# Fitting a nanobody to a DUF1699 family protein

The target is a small DUF1699 family protein from the archaeon Methanomethylovorans. The site is a mostly helical surface where hydrophobic side chains lie among polar and charged ones.

Target sequence: MKIRVINSKEEIHAVNQNEEIVHLTFKPHNTDILTLIMQYPQIKALQISSAYHRTISNYVKKCLEIRGVKLLEIDM

Starting nanobody: QVQLVESGGGLVQPGGSLRLSCAASGFTISSYIMGWFRQDPGKEREFVAALSASGDKTAYADSVKGRFTISRDNAKNTLYLQMNNPKPEDTAVYYCARFGLEPVGGRRLFSMYWGQGTQVTVSS

Folding the sequences together gives this model.
Amino acid sequence: MKIRVINSKEEIHAVNQNEEIVHLTFKPHNTDILTLIMQYPQIKALQISSAYHRTISNYVKKCLEIRGVKLLEIDM
Amino acid sequence: QVQLVESGGGLVQPGGSLRLSCAASGFTISSYIMGWFRQDPGKEREFVAALSASGDKTAYADSVKGRFTISRDNAKNTLYLQMNNPKPEDTAVYYCARFGLEPVGGRRLFSMYWGQGTQVTVSS
Repeated sequence: MKIRVINSKEEIHAVNQNEEIVHLTFKPHNTDILTLIMQYPQIKALQISSAYHRTISNYVKKCLEIRGVKLLEIDM
Repeated sequence: QVQLVESGGGLVQPGGSLRLSCAASGFTISSYIMGWFRQDPGKEREFVAALSASGDKTAYADSVKGRFTISRDNAKNTLYLQMNNPKPEDTAVYYCARFGLEPVGGRRLFSMYWGQGTQVTVSS
């Protein structure tokens, strides 16, 4: 299981087929998250800071549930 | 040409029921996540429900959970929202939506296709 680090929204198209965990180091918009999970059906988890987690709208979190994608909070 | 046409809106009394339909053309409904949103005048559209492409997973806004049911009929290429026990707060224009990826500025980005909407009014 490999973790892919994405440092900007410009990199959201750079996930490989064997990368099932994506770590975002930037503040994602709802569209960035939805684009990621729609583009890459193999993603099982997204890792983001607690601060960014709070900015994600409820309906996007519901869409993650529908796709079986875990939203993980990472401090630091 | 992709189209979503909602129907079945109207006046309903509290405690009654109403079923909304969304006829889809130009694509196969079971290939996409489909949803229902609603909007009061002057407010942002509010999520109501979504159905996975496989049809086996659903999500609901907390305000409608247990009262509304999203479903589809693949043979008719139609999405439904069964509205049981509606409340005056459910009064809104209801929109069918298709979740997708669309070309925007040379990239593929998440985008929704929207229907025209159907008015639901729950009498007080």

Nothing here was measured in a binding experiment: every structure and outcome is a computed prediction. Residues are numbered sequentially along each chain, not by an antibody scheme.

At the start, all three binding loops (CDRs) meet the target. I33 in CDR1 rests against target R67, while K57 and A59 in CDR2 both touch target I66. In CDR3, F99, L101 and F110 gather around target M38. The framework also takes part: F37 and F47 lie against target Y59, and D62 forms a salt bridge with target K62.

Each round mutates the reference, meaning the best design so far, and is compared with it. The starting nanobody is the first reference.

## CDR3 and the edge of CDR2

Round 1 tries R108G+F110L in CDR3, and the modelled interaction gets much weaker. In the reference, R108 only grazes target H13, T35 and Q39, whereas F110 sits against target L34, T35 and M38 and makes a backbone hydrogen bond to T35. The variant cannot be placed reliably on the target. Leucine may cover too little of this patch, or glycine may loosen the loop, but the effects cannot be separated.

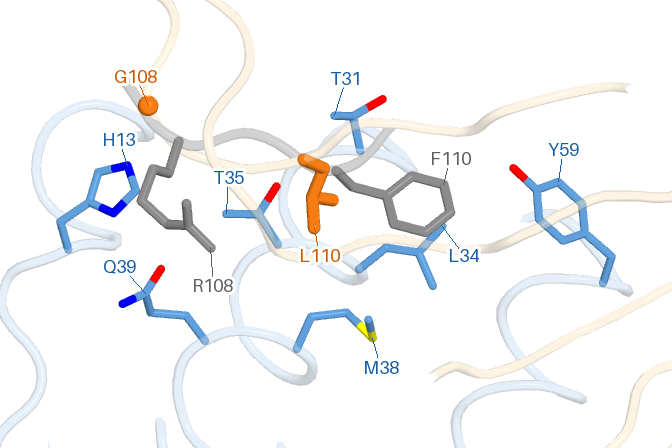
R108G+F110L is laid onto the reference pose, with old side chains in gray, new ones in orange and target residues, including L34, T35 and M38, in blue. Only one of the repeated predictions is pictured each time, with dashes for its possible hydrogen bonds; the text counts only contacts that most of the models share.

With R108Y+M112Y in round 2, the modelled interaction weakens sharply. Binder M112 had leaned on target Y59, and R108 had only a glancing role. No dependable binding geometry emerges for the variant, so it is unclear whether one or both of the rigid rings fit poorly.

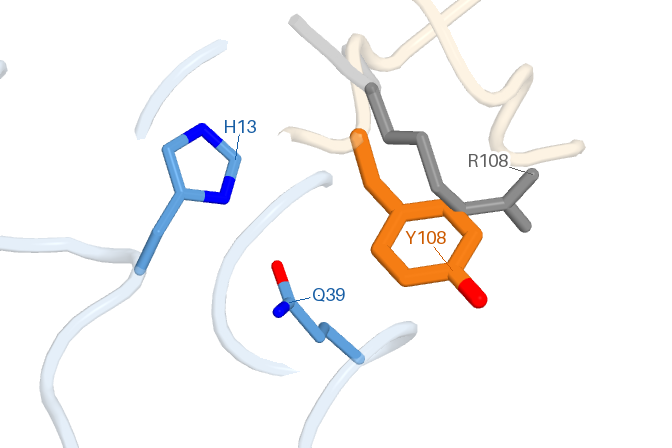
R108Y is shown with target H13 and Q39.

Round 3 combines A59S in CDR2 with L101Y in CDR3, and A59S+L101Y makes the modelled interaction far weaker. Binder A59 had nestled against target K62 and I66, and L101 against target T35, M38 and Q39. The variant's placement is uncertain. Both mutations bring a hydroxyl to a nonpolar side chain at the interface, and tyrosine adds considerable bulk, so either could be responsible.

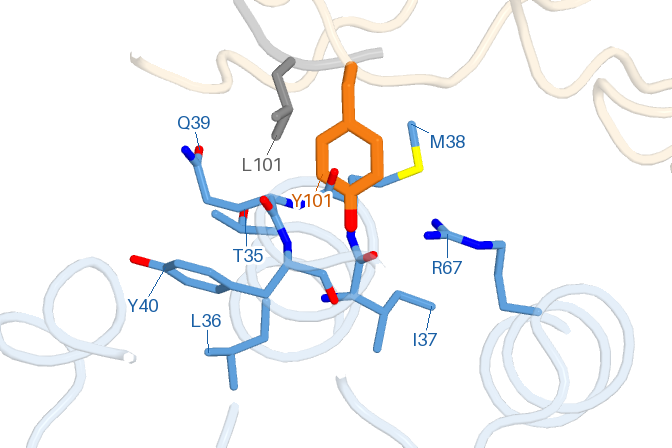
L101Y is overlaid on the reference pose near target T35, M38 and Q39.

## Around target I66 and R67

In round 4, the CDR1 mutation I33V greatly weakens the modelled interaction. Isoleucine had reached target R67, and with valine the nanobody has no convincing position. Valine keeps the branching but is one carbon shorter, which suggests that reach matters here.

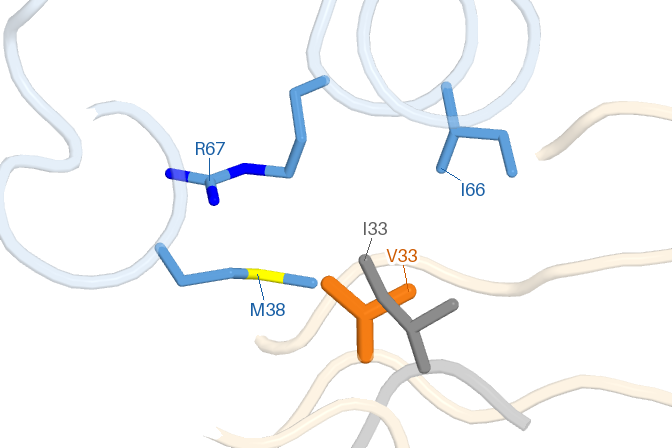
I33V appears beside target M38, I66 and R67.

A50N, in CDR2, gives a much weaker modelled interaction in round 5. The alanine had just brushed target I66, and the variant's contacts cannot be assigned with confidence. A larger, polar amide may lack room or hydrogen-bond partners beside that hydrophobic residue.

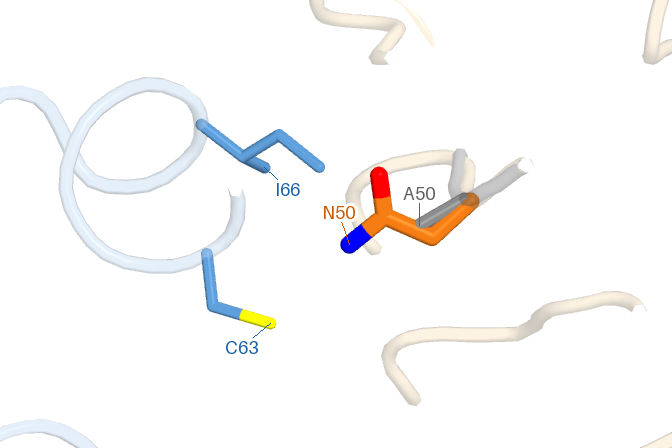
A50N is superimposed on the reference pose with target C63 and I66.

Round 6 tests I33M, and the modelled interaction gets stronger. Where isoleucine met target R67, methionine lies against target C63 and I66. Its longer, unbranched chain plausibly reaches this nonpolar surface more easily, a reading that also fits the loss with the shorter valine. I33M is carried forward in the new reference.

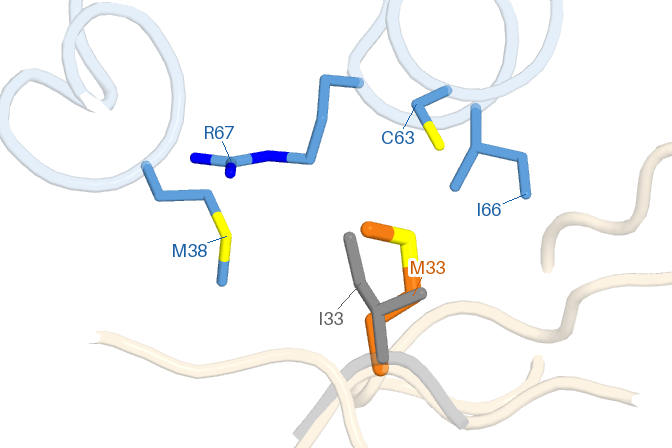
I33M is drawn among target M38, C63, I66 and R67.

## CDR1 and CDR3

The CDR1 mutation S31R leaves the modelled interaction about the same in round 7. Neither serine nor arginine holds a steady contact with the target, so the added charge apparently finds no partner. The reference keeps serine.

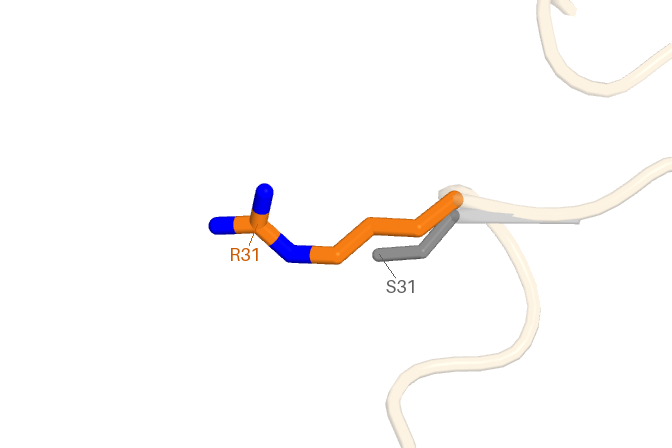
S31R is shown with no target residue near enough to draw.

In round 8, F99I in CDR3 makes the modelled interaction weaker. The phenylalanine ring had pressed against target M38 and C63, while isoleucine only skims target M38 and Y59. Binder M33 gains a contact with target M38, which seemingly does not compensate, and the mutation is dropped.

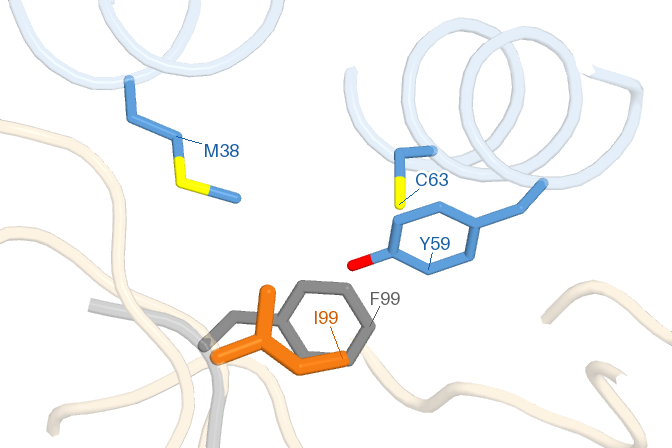
F99I is pictured with target M38, Y59 and C63.

Round 9 brings R108K, and the modelled interaction is essentially unchanged. Arginine lightly touches target T35 and Q39, and lysine does the same while also grazing target H13. One long, positive side chain seems to serve about as well as the other, so R108 stays.

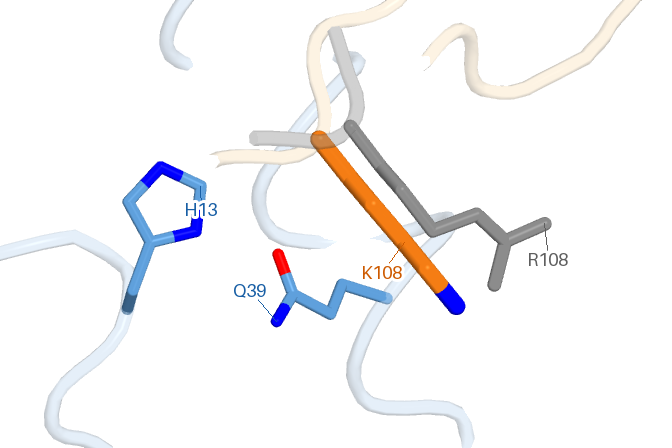
R108K is seen next to target H13 and Q39.

## CDR2 along target K62 and I66

S52Y, in round 10, weakens the modelled interaction severely. Serine had made marginal contact with target I66, and the tyrosine variant has no trustworthy pose. The ring may be too large for the space: as at binder position 50, a light contact need not mean there is room to grow.

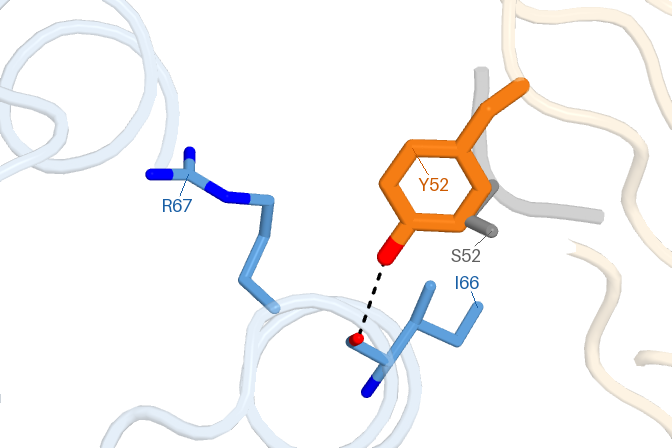
S52Y is displayed with target I66 and R67.

Round 11 tries A59M, and the modelled interaction becomes far weaker. The alanine methyl had fitted against target K62 and I66, but with methionine the arrangement of the complex is uncertain. Since both side chains are nonpolar, crowding is a likely explanation.

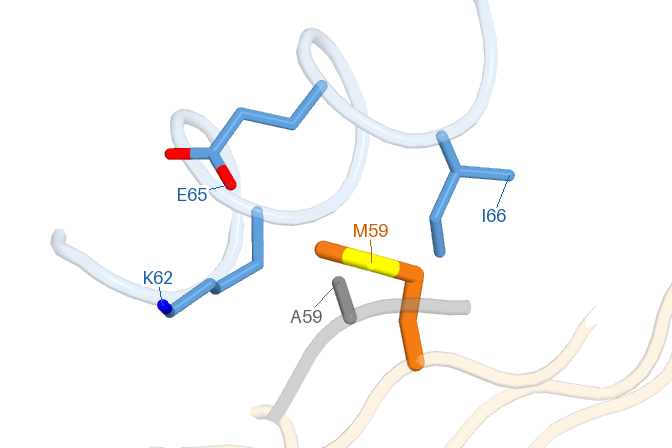
A59M is shown alongside target K62, E65 and I66.

With K57Y in round 12, the modelled interaction loses much of its strength. Lysine had lain against target I66, presumably through the hydrocarbon part of its chain. The variant cannot be positioned reliably, perhaps because a stiff ring cannot follow the same path.

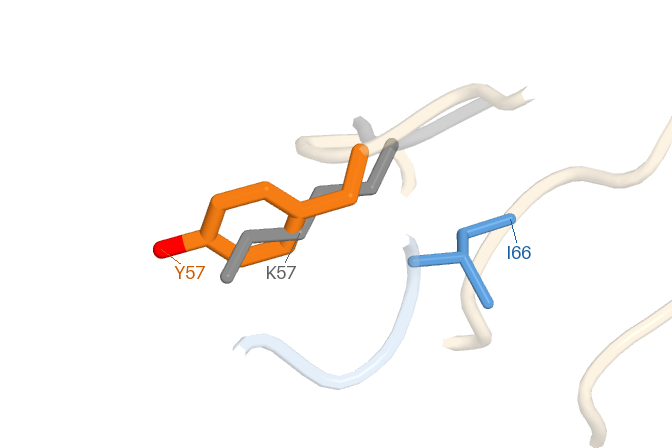
K57Y appears with target I66.

In round 13, A59N leaves the modelled interaction much weaker. Alanine's fit against target K62 and I66 gives way to a poorly defined complex. Polar asparagine and nonpolar methionine both fare badly here, which points to size as the constraint. The serine in round 3 is consistent with this, although it came with another mutation.

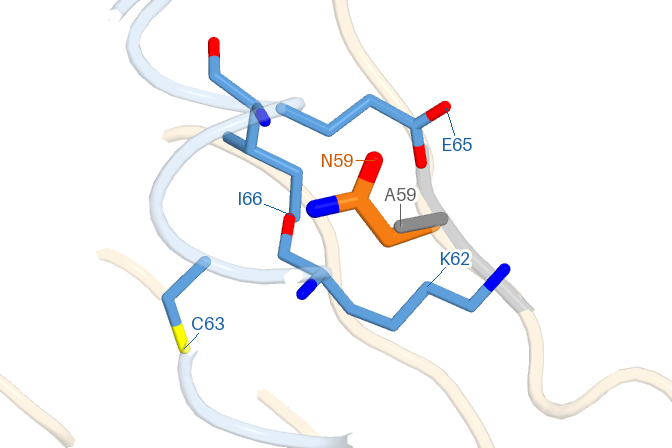
A59N is laid onto the reference pose beside target K62, C63, E65 and I66.

Round 14 tests K57L, and the modelled interaction gets weaker. Leucine rests on target I66 just as lysine did, so the contacts do not explain the loss. Together with K57Y, the result suggests that lysine's flexibility or charge is useful.

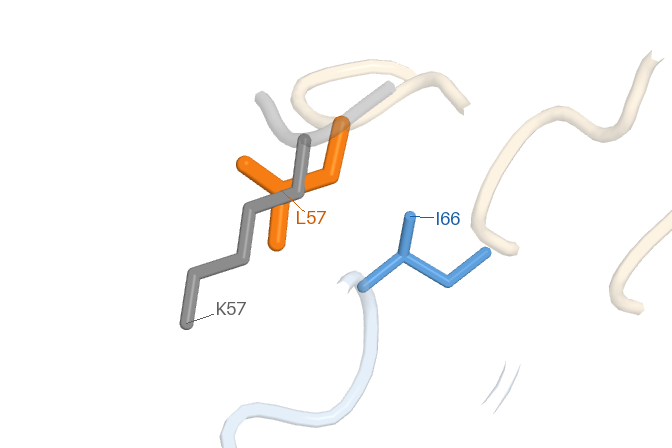
K57L is drawn next to target I66.

T58M, in round 15, makes no appreciable difference to the modelled interaction. Threonine and methionine both merely brush target I66, so the extra length appears to go unused. The reference still carries only I33M.

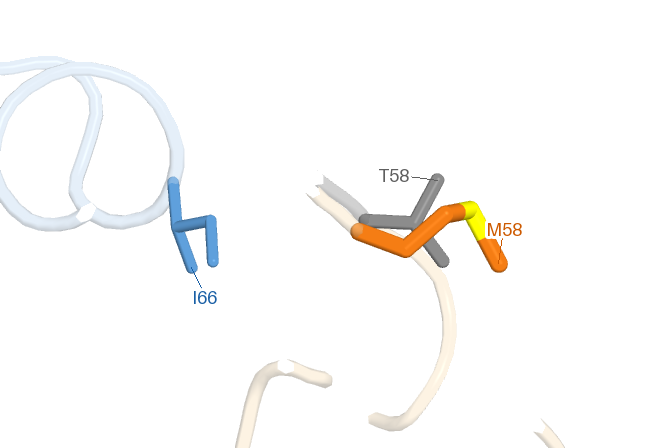
T58M is pictured near target I66.

## CDR3 across target H13, M38 and Y59

In round 16, F99L strengthens the modelled interaction. Leucine touches target M38 and C63 more lightly than phenylalanine did, while binder M33 gains a contact with target M38. That gain also accompanied the unfavorable F99I, so the contacts alone do not account for the result. Shape may be the difference, since leucine branches farther from the backbone than isoleucine and could sit more comfortably among its neighbours. F99L joins the reference.

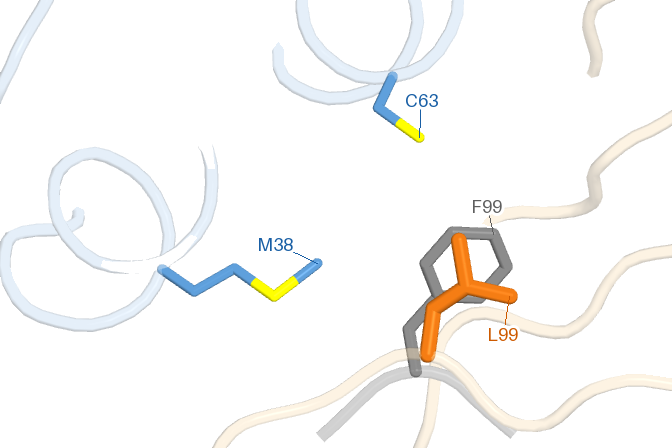
F99L is shown with target M38 and C63.

Round 17 introduces R108P+M112I, and the modelled interaction grows stronger. R108 had only skimmed target H13, T35 and Q39, whereas proline settles against H13 and Q39. Binder M112 has no steady target contact in this reference, and isoleucine restores one with target Y59. Proline may stiffen the loop, and isoleucine may offer the aromatic ring a less mobile partner. Neither is tested alone, so the credit goes to the pair, and both are kept.

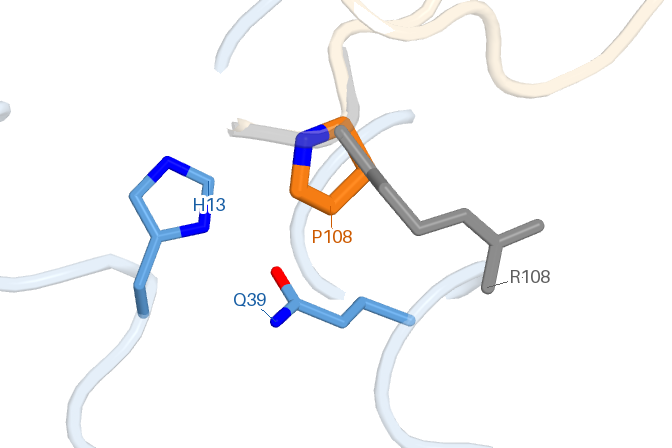
R108P is displayed beside target H13 and Q39.

## The whole interface

The best design carries I33M+F99L+R108P+M112I. Its modelled interaction is much stronger than that of the starting nanobody, and its interface is predicted with confidence.

Final nanobody: QVQLVESGGGLVQPGGSLRLSCAASGFTISSYMMGWFRQDPGKEREFVAALSASGDKTAYADSVKGRFTISRDNAKNTLYLQMNNPKPEDTAVYYCARLGLEPVGGRPLFSIYWGQGTQVTVSS

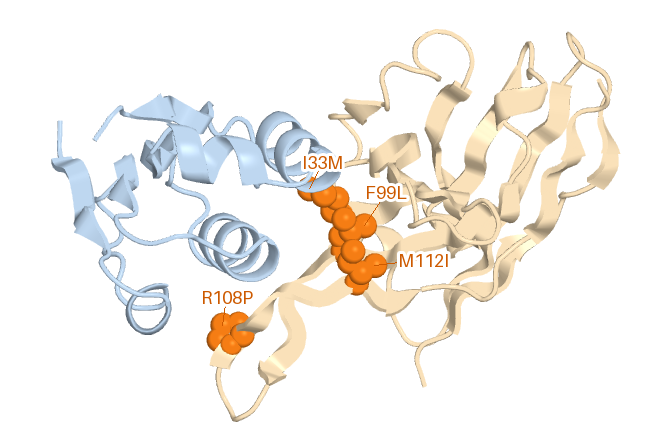
The final complex shows the target in pale blue and the binder in pale orange, with side chains that differ from the start as orange spheres.

The predictions favor a binder that covers target M38, Y59, C63 and I66 with closely fitting nonpolar groups. At binder position 33 they prefer a long, flexible methionine, which in the final design reaches target M38, C63, I66 and R67. At position 99 they prefer leucine to phenylalanine or isoleucine. P108 and I112 are favored as a pair, meeting target H13 and Q39 on one side and Y59 on the other.

Several original residues also carry the predicted interface, although none of the following is mutated alone. Binder L101 and F110 supply hydrophobic cover for target T35 and M38, and F110 keeps its backbone hydrogen bond to T35. The aromatic rings of binder F37, F47 and F110 meet target Y59, and binder R107 lies against target H13. Target K62 forms a salt bridge with binder D62 and a backbone hydrogen bond with binder Y60, though the like charge of binder K65 is close by.

In CDR2, facing target I66, the predictions favor keeping A50, S52 and A59 small and retaining lysine at position 57. They argue against enlarging those small residues, replacing K57 with leucine or tyrosine, or shortening the side chain at position 33. The longer side chains tried at binder positions 31 and 58 bring no predicted benefit.